# Designing a minibinder for Niabella acylphosphatase

Target, acylphosphatase from Niabella: MITTQITIKGSTIRHMLQKSLQQKAEELEITGTMKVDKDHSITLVATGNKDDLERYIAWCAAAATEHGVAVTETRNLGFKAFYNFSLT

Starting binder: SSEEEEFLEFYEDPEEHINQLKINIARMEAFLKSGKVKSEEGKRGGRKILRFFRNVIRKLKKREIPPSKAEELNEEYLKLVREFRRATQ

Predicted structure:
Amino acid sequence: MITTQITIKGSTIRHMLQKSLQQKAEELEITGTMKVDKDHSITLVATGNKDDLERYIAWCAAAATEHGVAVTETRNLGFKAFYNFSLT
Amino acid sequence: SSEEEEFLEFYEDPEEHINQLKINIARMEAFLKSGKVKSEEGKRGGRKILRFFRNVIRKLKKREIPPSKAEELNEEYLKLVREFRRATQ
Repeated sequence: MITTQITIKGSTIRHMLQKSLQQKAEELEITGTMKVDKDHSITLVATGNKDDLERYIAWCAAAATEHGVAVTETRNLGFKAFYNFSLT
Repeated sequence: SSEEEEFLEFYEDPEEHINQLKINIARMEAFLKSGKVKSEEGKRGGRKILRFFRNVIRKLKKREIPPSKAEELNEEYLKLVREFRRATQ
């Protein structure tokens, strides 16, 4: 597990959750992208070492629940290289 | 062959990854040109990341990134990003 797509869905996605997702990625040395769709989905593409990525995924699930939404999918991807964690 | 099969199973859309890398290269080139990276260490770190991205593009086009190679590249990339962040903060 090197690069993972994480989907978060719910009735309302707060900008504080988006900010927290970004800050935690930077804390865990996760690079990648966050896309916020108009249908209230957040799609993360996250690259990191295996342990940090596992911790990030678990953290995302807990943070989403705390904000009243849920991680609905995690899917392993092939290696994708980034140099930061950016909103697209 | 076996390497090609692993590559295809591991990468669903290598062309999409190549296009993303090209965007990242353009962004890094613009960042370095902007003058916001002032130290020589930061500039060298940025150029190393650009070289790494171009190398990954070359390997993707040649289908040279099986799972074991992807792990090696991930380790190299994380080291380069860590060094760049340290040099630019």

Every structure and binding outcome here is a computed prediction, with no experimental measurement behind it.

## Around target G78 and F79

What happens when the starting binder takes D to S at position 13, Q to L at position 20 and A to G at position 70?

Result: The mutations are predicted to diminish binding, so the starting binder remains the current lead. Its Q20, in helix 2, rests against target F82, while D13 and A70 only graze the target. Glycine may loosen helix 4, but the candidate has no reliable modelled placement and no single mutation can be blamed.

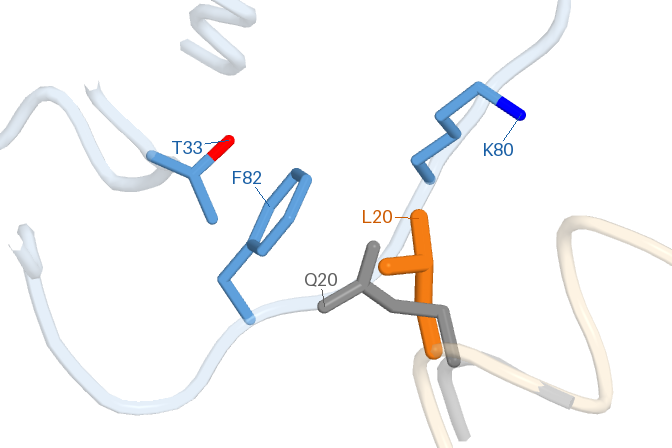
Q to L at position 20 near target K80 and F82, with the old side chain gray, the new one orange and target residues blue. Here and below, any dashes link polar atoms that lie close in one sampled model; the discussion ignores those that don't recur across predictions.

What does Y to L at position 11 do?

Result: It is predicted to diminish binding. Binder Y11, in helix 1, lies against target G78 and F79 and hydrogen-bonds to the latter's backbone. Leucine has neither ring nor hydroxyl, a plausible cost, though its own contacts are uncertain.

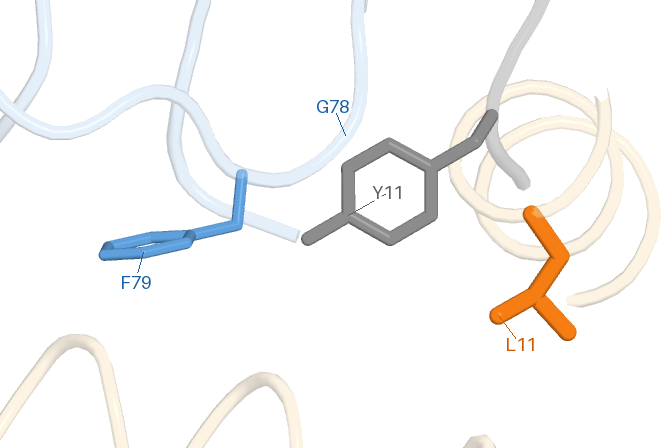
Y to L at position 11, beside target G78 and F79.

How does F to E at position 52 fare?

Result: Predicted binding diminishes. Binder F52, in helix 3, meets the ring of target F79. The candidate cannot be placed with confidence, but a charge probably suits this nonpolar contact poorly.

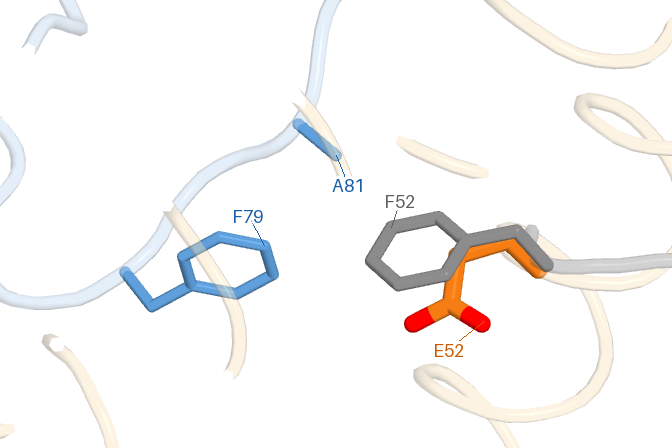
F to E at position 52, with target F79 and A81.

What follows from F to R at position 10, L to M at position 73 and R to M at position 82?

Result: Together they are predicted to diminish binding. In the current lead, F10 touches target G78, L73 touches target F79, and R82 forms a salt bridge with target E29. Methionine cannot keep that charge pair, one possible cause in a complex that remains unresolved.

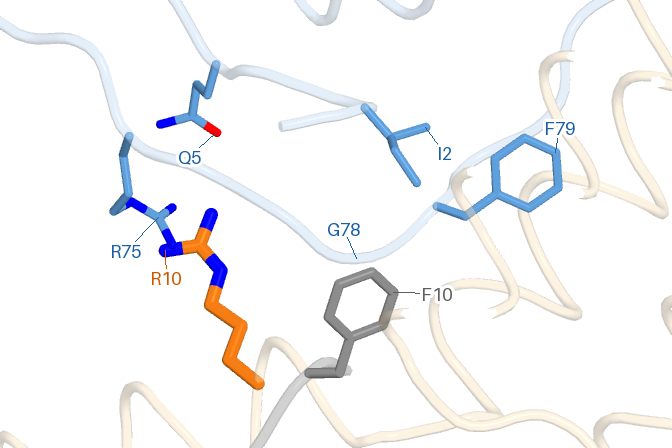
F to R at position 10, overlaid on the earlier pose near target R75, G78 and F79.

What about F to M at position 10 with N to G at position 74?

Result: Binding is expected to diminish. Binder N74, in helix 4, sits against target I2 and F79 and hydrogen-bonds to the backbone of target G48. Removing that side chain or the ring at position 10 could be responsible; no dependable pose emerges.

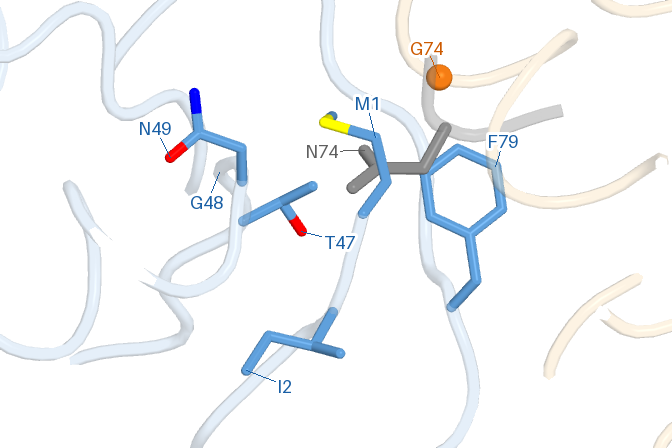
N to G at position 74, among target I2, G48 and F79.

And F to H at position 10 alone?

Result: This is predicted to diminish binding. Binder F10 both packs against target G78 and shares a backbone hydrogen bond with it. Histidine could in principle keep that bond, suggesting that the nonpolar ring matters, although the new geometry is uncertain.

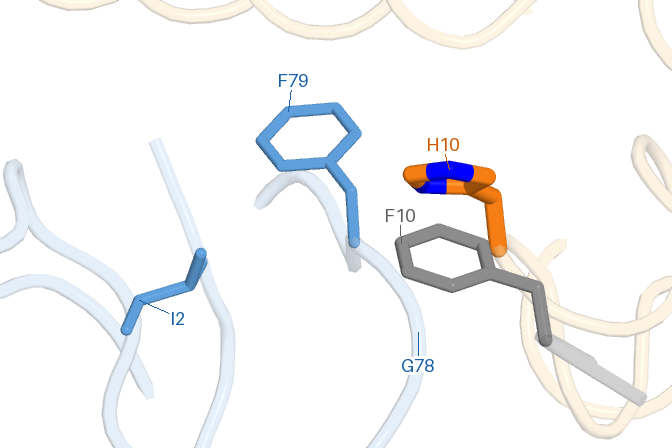
F to H at position 10, near target I2, G78 and F79.

## Along the target loops bearing G48 and K80

What comes of N to V at position 24, E to H at position 71 and L to F at position 78?

Result: Predicted binding is about unchanged, and the current lead stays. Binder V24 trades a hydrogen bond to the target A81 backbone for packing against target F82 and Y83. Binder F78 reaches target M1 instead of N49, H71 lets go of target I2, and binder Y11 loses its hydrogen bond. Gains and losses may cancel.

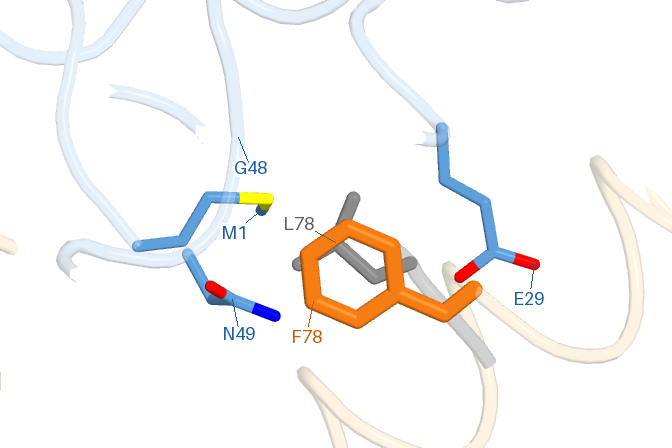
L to F at position 78, with target M1, G48 and N49.

How do Q to R at position 20, N to R at position 74 and Y to M at position 77 combine?

Result: The combination is predicted to diminish binding. Binder Y77, in helix 4, hydrogen-bonds to target T31 and nestles among target T47, F79, A81 and F82. A long, charged R74 might crowd the neighbouring site, but the placement is unreliable and the effects are inseparable.

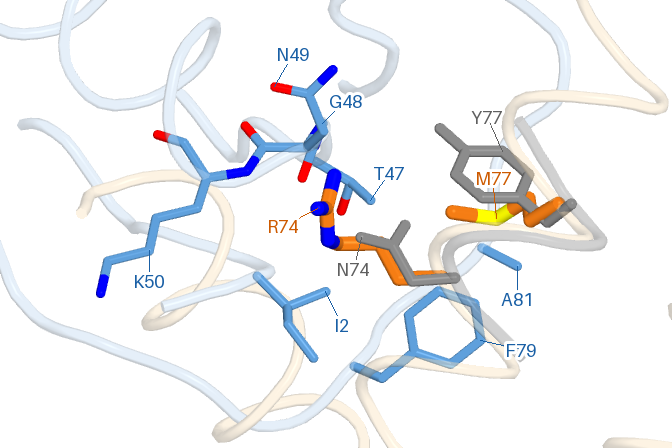
Y to M at position 77 and N to R at position 74, overlaid on the earlier pose near target I2, G48 and F79.

What is the effect of F to D at position 52 with N to H at position 74?

Result: Modelled binding diminishes. Both original residues touch target F79. Aspartate would bring charge to that ring, and histidine may miss the hydrogen bond to target G48, though no trustworthy structure confirms either idea.

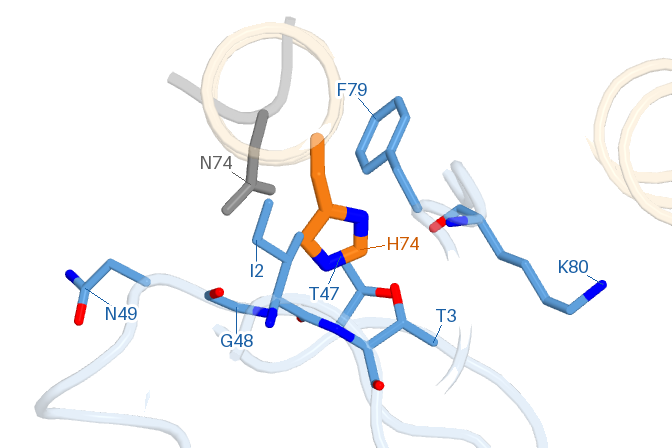
N to H at position 74, overlaid on the earlier pose beside target I2, G48 and F79.

Does L to R at position 21 change anything?

Result: Expected binding stays about level, and the mutation is not kept. Binder L21, in helix 2, only brushes target A81. Arginine lies against target Y83 and hydrogen-bonds to target N84 and the F82 backbone. The binder also sits differently, so these contacts need not be a net gain.

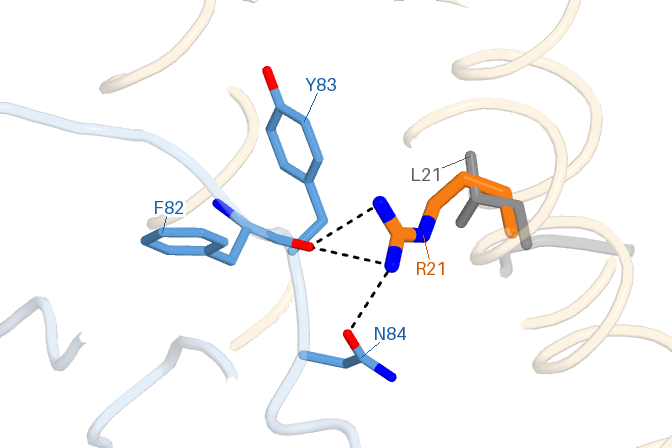
L to R at position 21 near target F82, Y83 and N84, with the old binder overlaid on the new pose.

What happens with R to Y at position 27 and E to N at position 71?

Result: The pair is predicted to diminish binding. Binder R27 leans on target Y83, and E71 on target I2. Rigid tyrosine and shorter asparagine may fail to reproduce that packing, but where they settle is unclear.

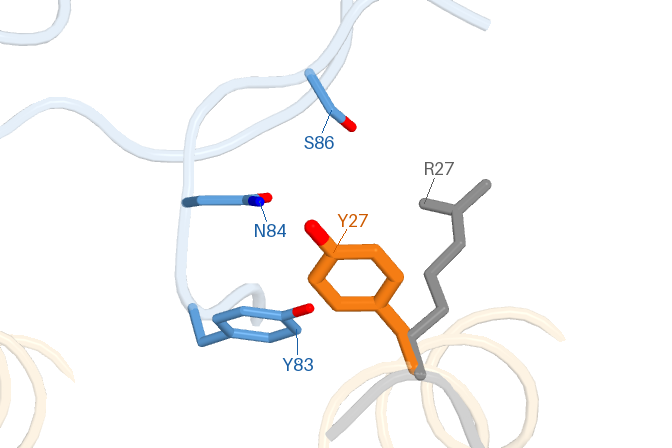
R to Y at position 27, overlaid on the earlier pose by target Y83, N84 and S86.

What about R to M at position 27, Y to D at position 77 and L to S at position 78?

Result: Diminished binding is predicted. Binder Y77 packs broadly, and L78 covers target G48 and N49. Small polar replacements probably leave those surfaces bare, although the complex is poorly defined and M27 may contribute.

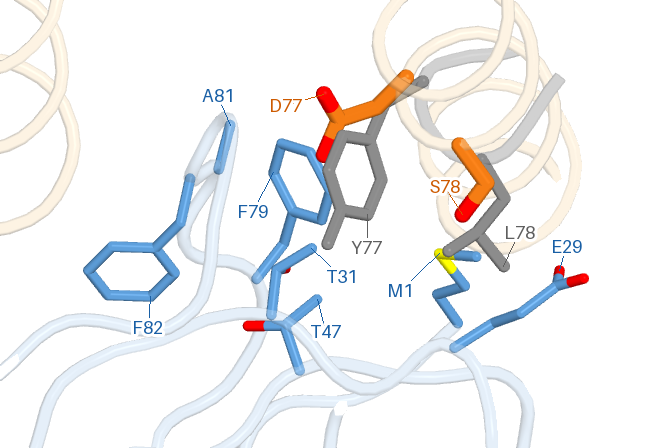
Y to D at position 77 and L to S at position 78, with target T31, F79 and F82.

How does E to Y at position 16 fare?

Result: It is predicted to diminish binding. Binder E16, in helix 2, scarcely reaches target K80, and the candidate has no convincing pose, so contacts explain little. Lost charge attraction is one possibility.

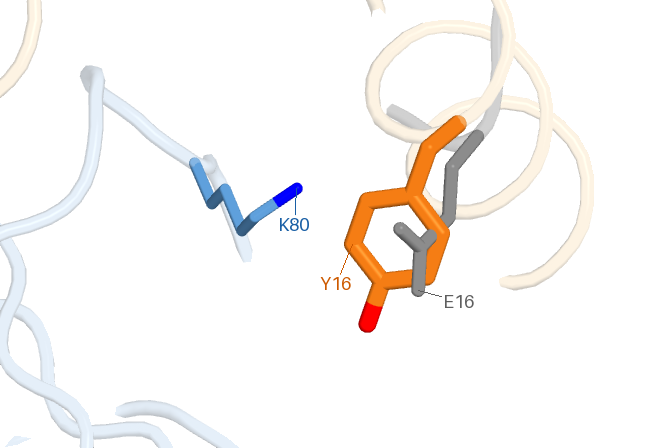
E to Y at position 16, overlaid on the earlier pose beside target K80.

What follows from H to W at position 17, M to F at position 28 and R to K at position 82?

Result: Computed binding diminishes, leaving the starting binder as the current lead. Its H17 hydrogen-bonds to the backbone of target F79 and A81, M28 touches target Y83, and R82 pairs with target E29. Bulkier rings may fit poorly, though the candidate's arrangement is uncertain.

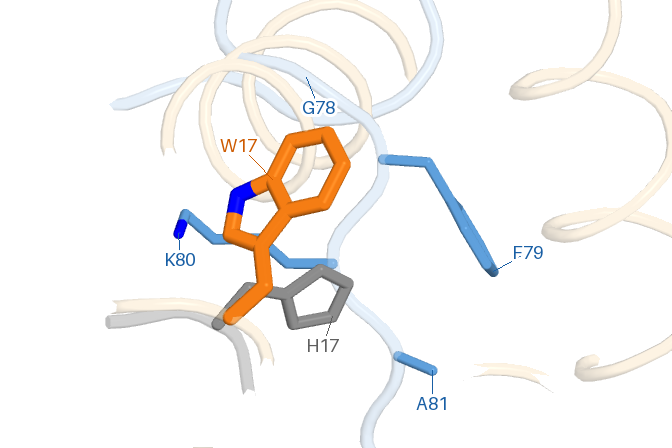
H to W at position 17, overlaid on the earlier pose near target F79, K80 and A81.

## From target I2 to the A81–Y83 patch

What do N to T at position 74 and Y to F at position 77 do?

Result: They are predicted to boost binding, and this candidate becomes the current lead. Binder T74 still touches target I2 and F79 but lacks the hydrogen bond to target G48. Binder F77 gives up the hydrogen bond to target T31 and lies against target A81, F82 and Y83, while binder V56 gains contact with target F79. A wholly nonpolar residue may suit position 77, but neither mutation is tested alone.

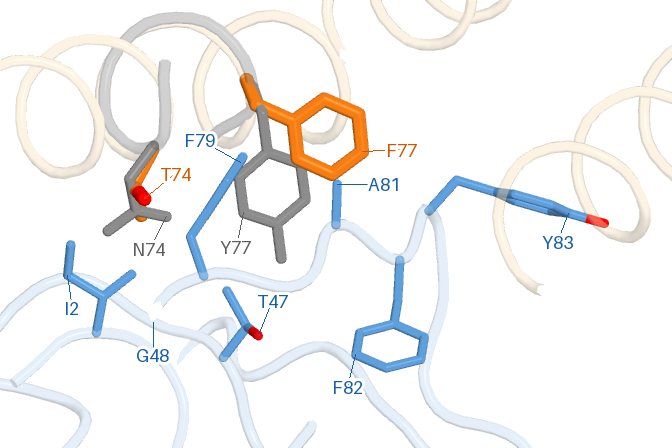
Y to F at position 77 and N to T at position 74, with target I2, F79, F82 and Y83.

What does F to M at position 77 then do?

Result: It is predicted to boost binding greatly and is carried forward. Methionine keeps contact with target A81 and F82 and reaches target T31 in place of Y83. Elsewhere, binder F10, L21 and F53 gain packing, while binder F52 and T74 leave target F79. With T74 present, a flexible nonpolar chain may let the interface settle differently.

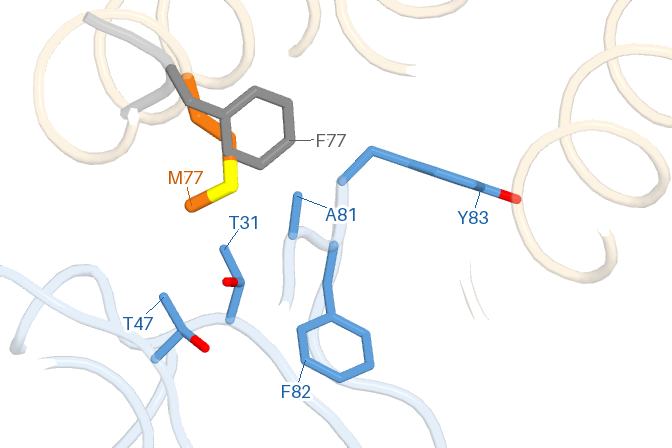
F to M at position 77, among target T31, A81, F82 and Y83.

How does F to Y at position 53 fare?

Result: Binding is predicted to diminish sharply, so the current lead keeps F53. Both rings reach from helix 3 to target A81, F82 and Y83, and tyrosine adds hydrogen bonds to the backbone of the last two. However, binder F10 loses target I2, and T74 loses target G48. Burying the hydroxyl may cost more than its bonds repay.

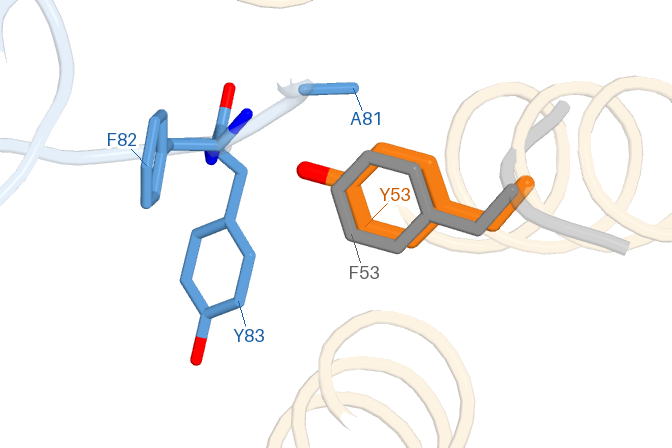
F to Y at position 53, against target A81, F82 and Y83.

What comes of F to L at position 31, T to N at position 74 and M to F at position 77?

Result: The set is predicted to boost binding and becomes the current lead. Binder N74 regains the hydrogen bond to the target G48 backbone, and F77 returns to target Y83. In helix 2, L31 skims target Y83, whereas F31 has no lasting contact, and H17 recovers its bond to the target F79 backbone. No mutation earns sole credit, but the preferred residue at position 77 may depend on its neighbours.

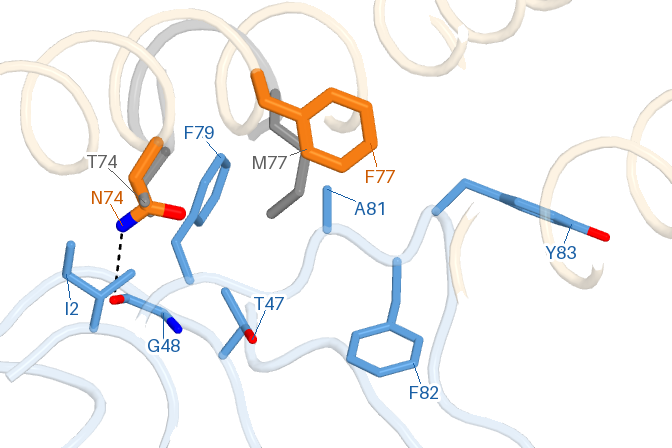
T to N at position 74 and M to F at position 77, with target I2, G48, F79 and Y83.

## The whole interface

This last candidate is the best overall, with predicted binding far above that of the starting binder. Its net mutations are F to L at position 31 and Y to F at position 77.

Final binder: SSEEEEFLEFYEDPEEHINQLKINIARMEALLKSGKVKSEEGKRGGRKILRFFRNVIRKLKKREIPPSKAEELNEEFLKLVREFRRATQ

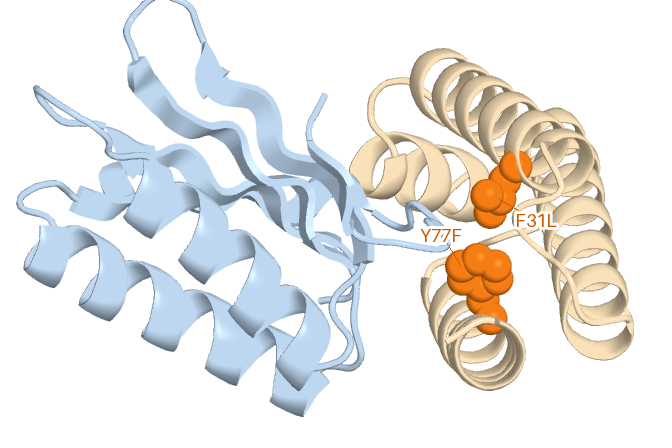
The final complex, with the target pale blue, the binder pale orange and side chains that differ from the start as orange spheres.

The predictions favor nonpolar cover for target F79 and the A81–Y83 patch, supplied by binder F52, F53 and position 77. At 77, methionine is preferred alongside T74 and F31, while the best combination has phenylalanine with N74 and L31.

Around that core, they favor keeping the binder's aromatic F10 and Y11 beside target G78 and F79. In the final model, binder H17, N24 and N74 hydrogen-bond to the target backbone, and binder E12, E16 and R82 pair with target R75, K80 and E29, respectively.

They disfavor histidine at binder position 10, leucine at 11, tyrosine at 16, an acid at 52 and especially tyrosine at 53, where added hydrogen bonds accompany much weaker predicted binding. Glycine or bulky residues at 74 and small polar residues at 77 and 78 also look unfavorable, though that evidence comes only from combined mutations.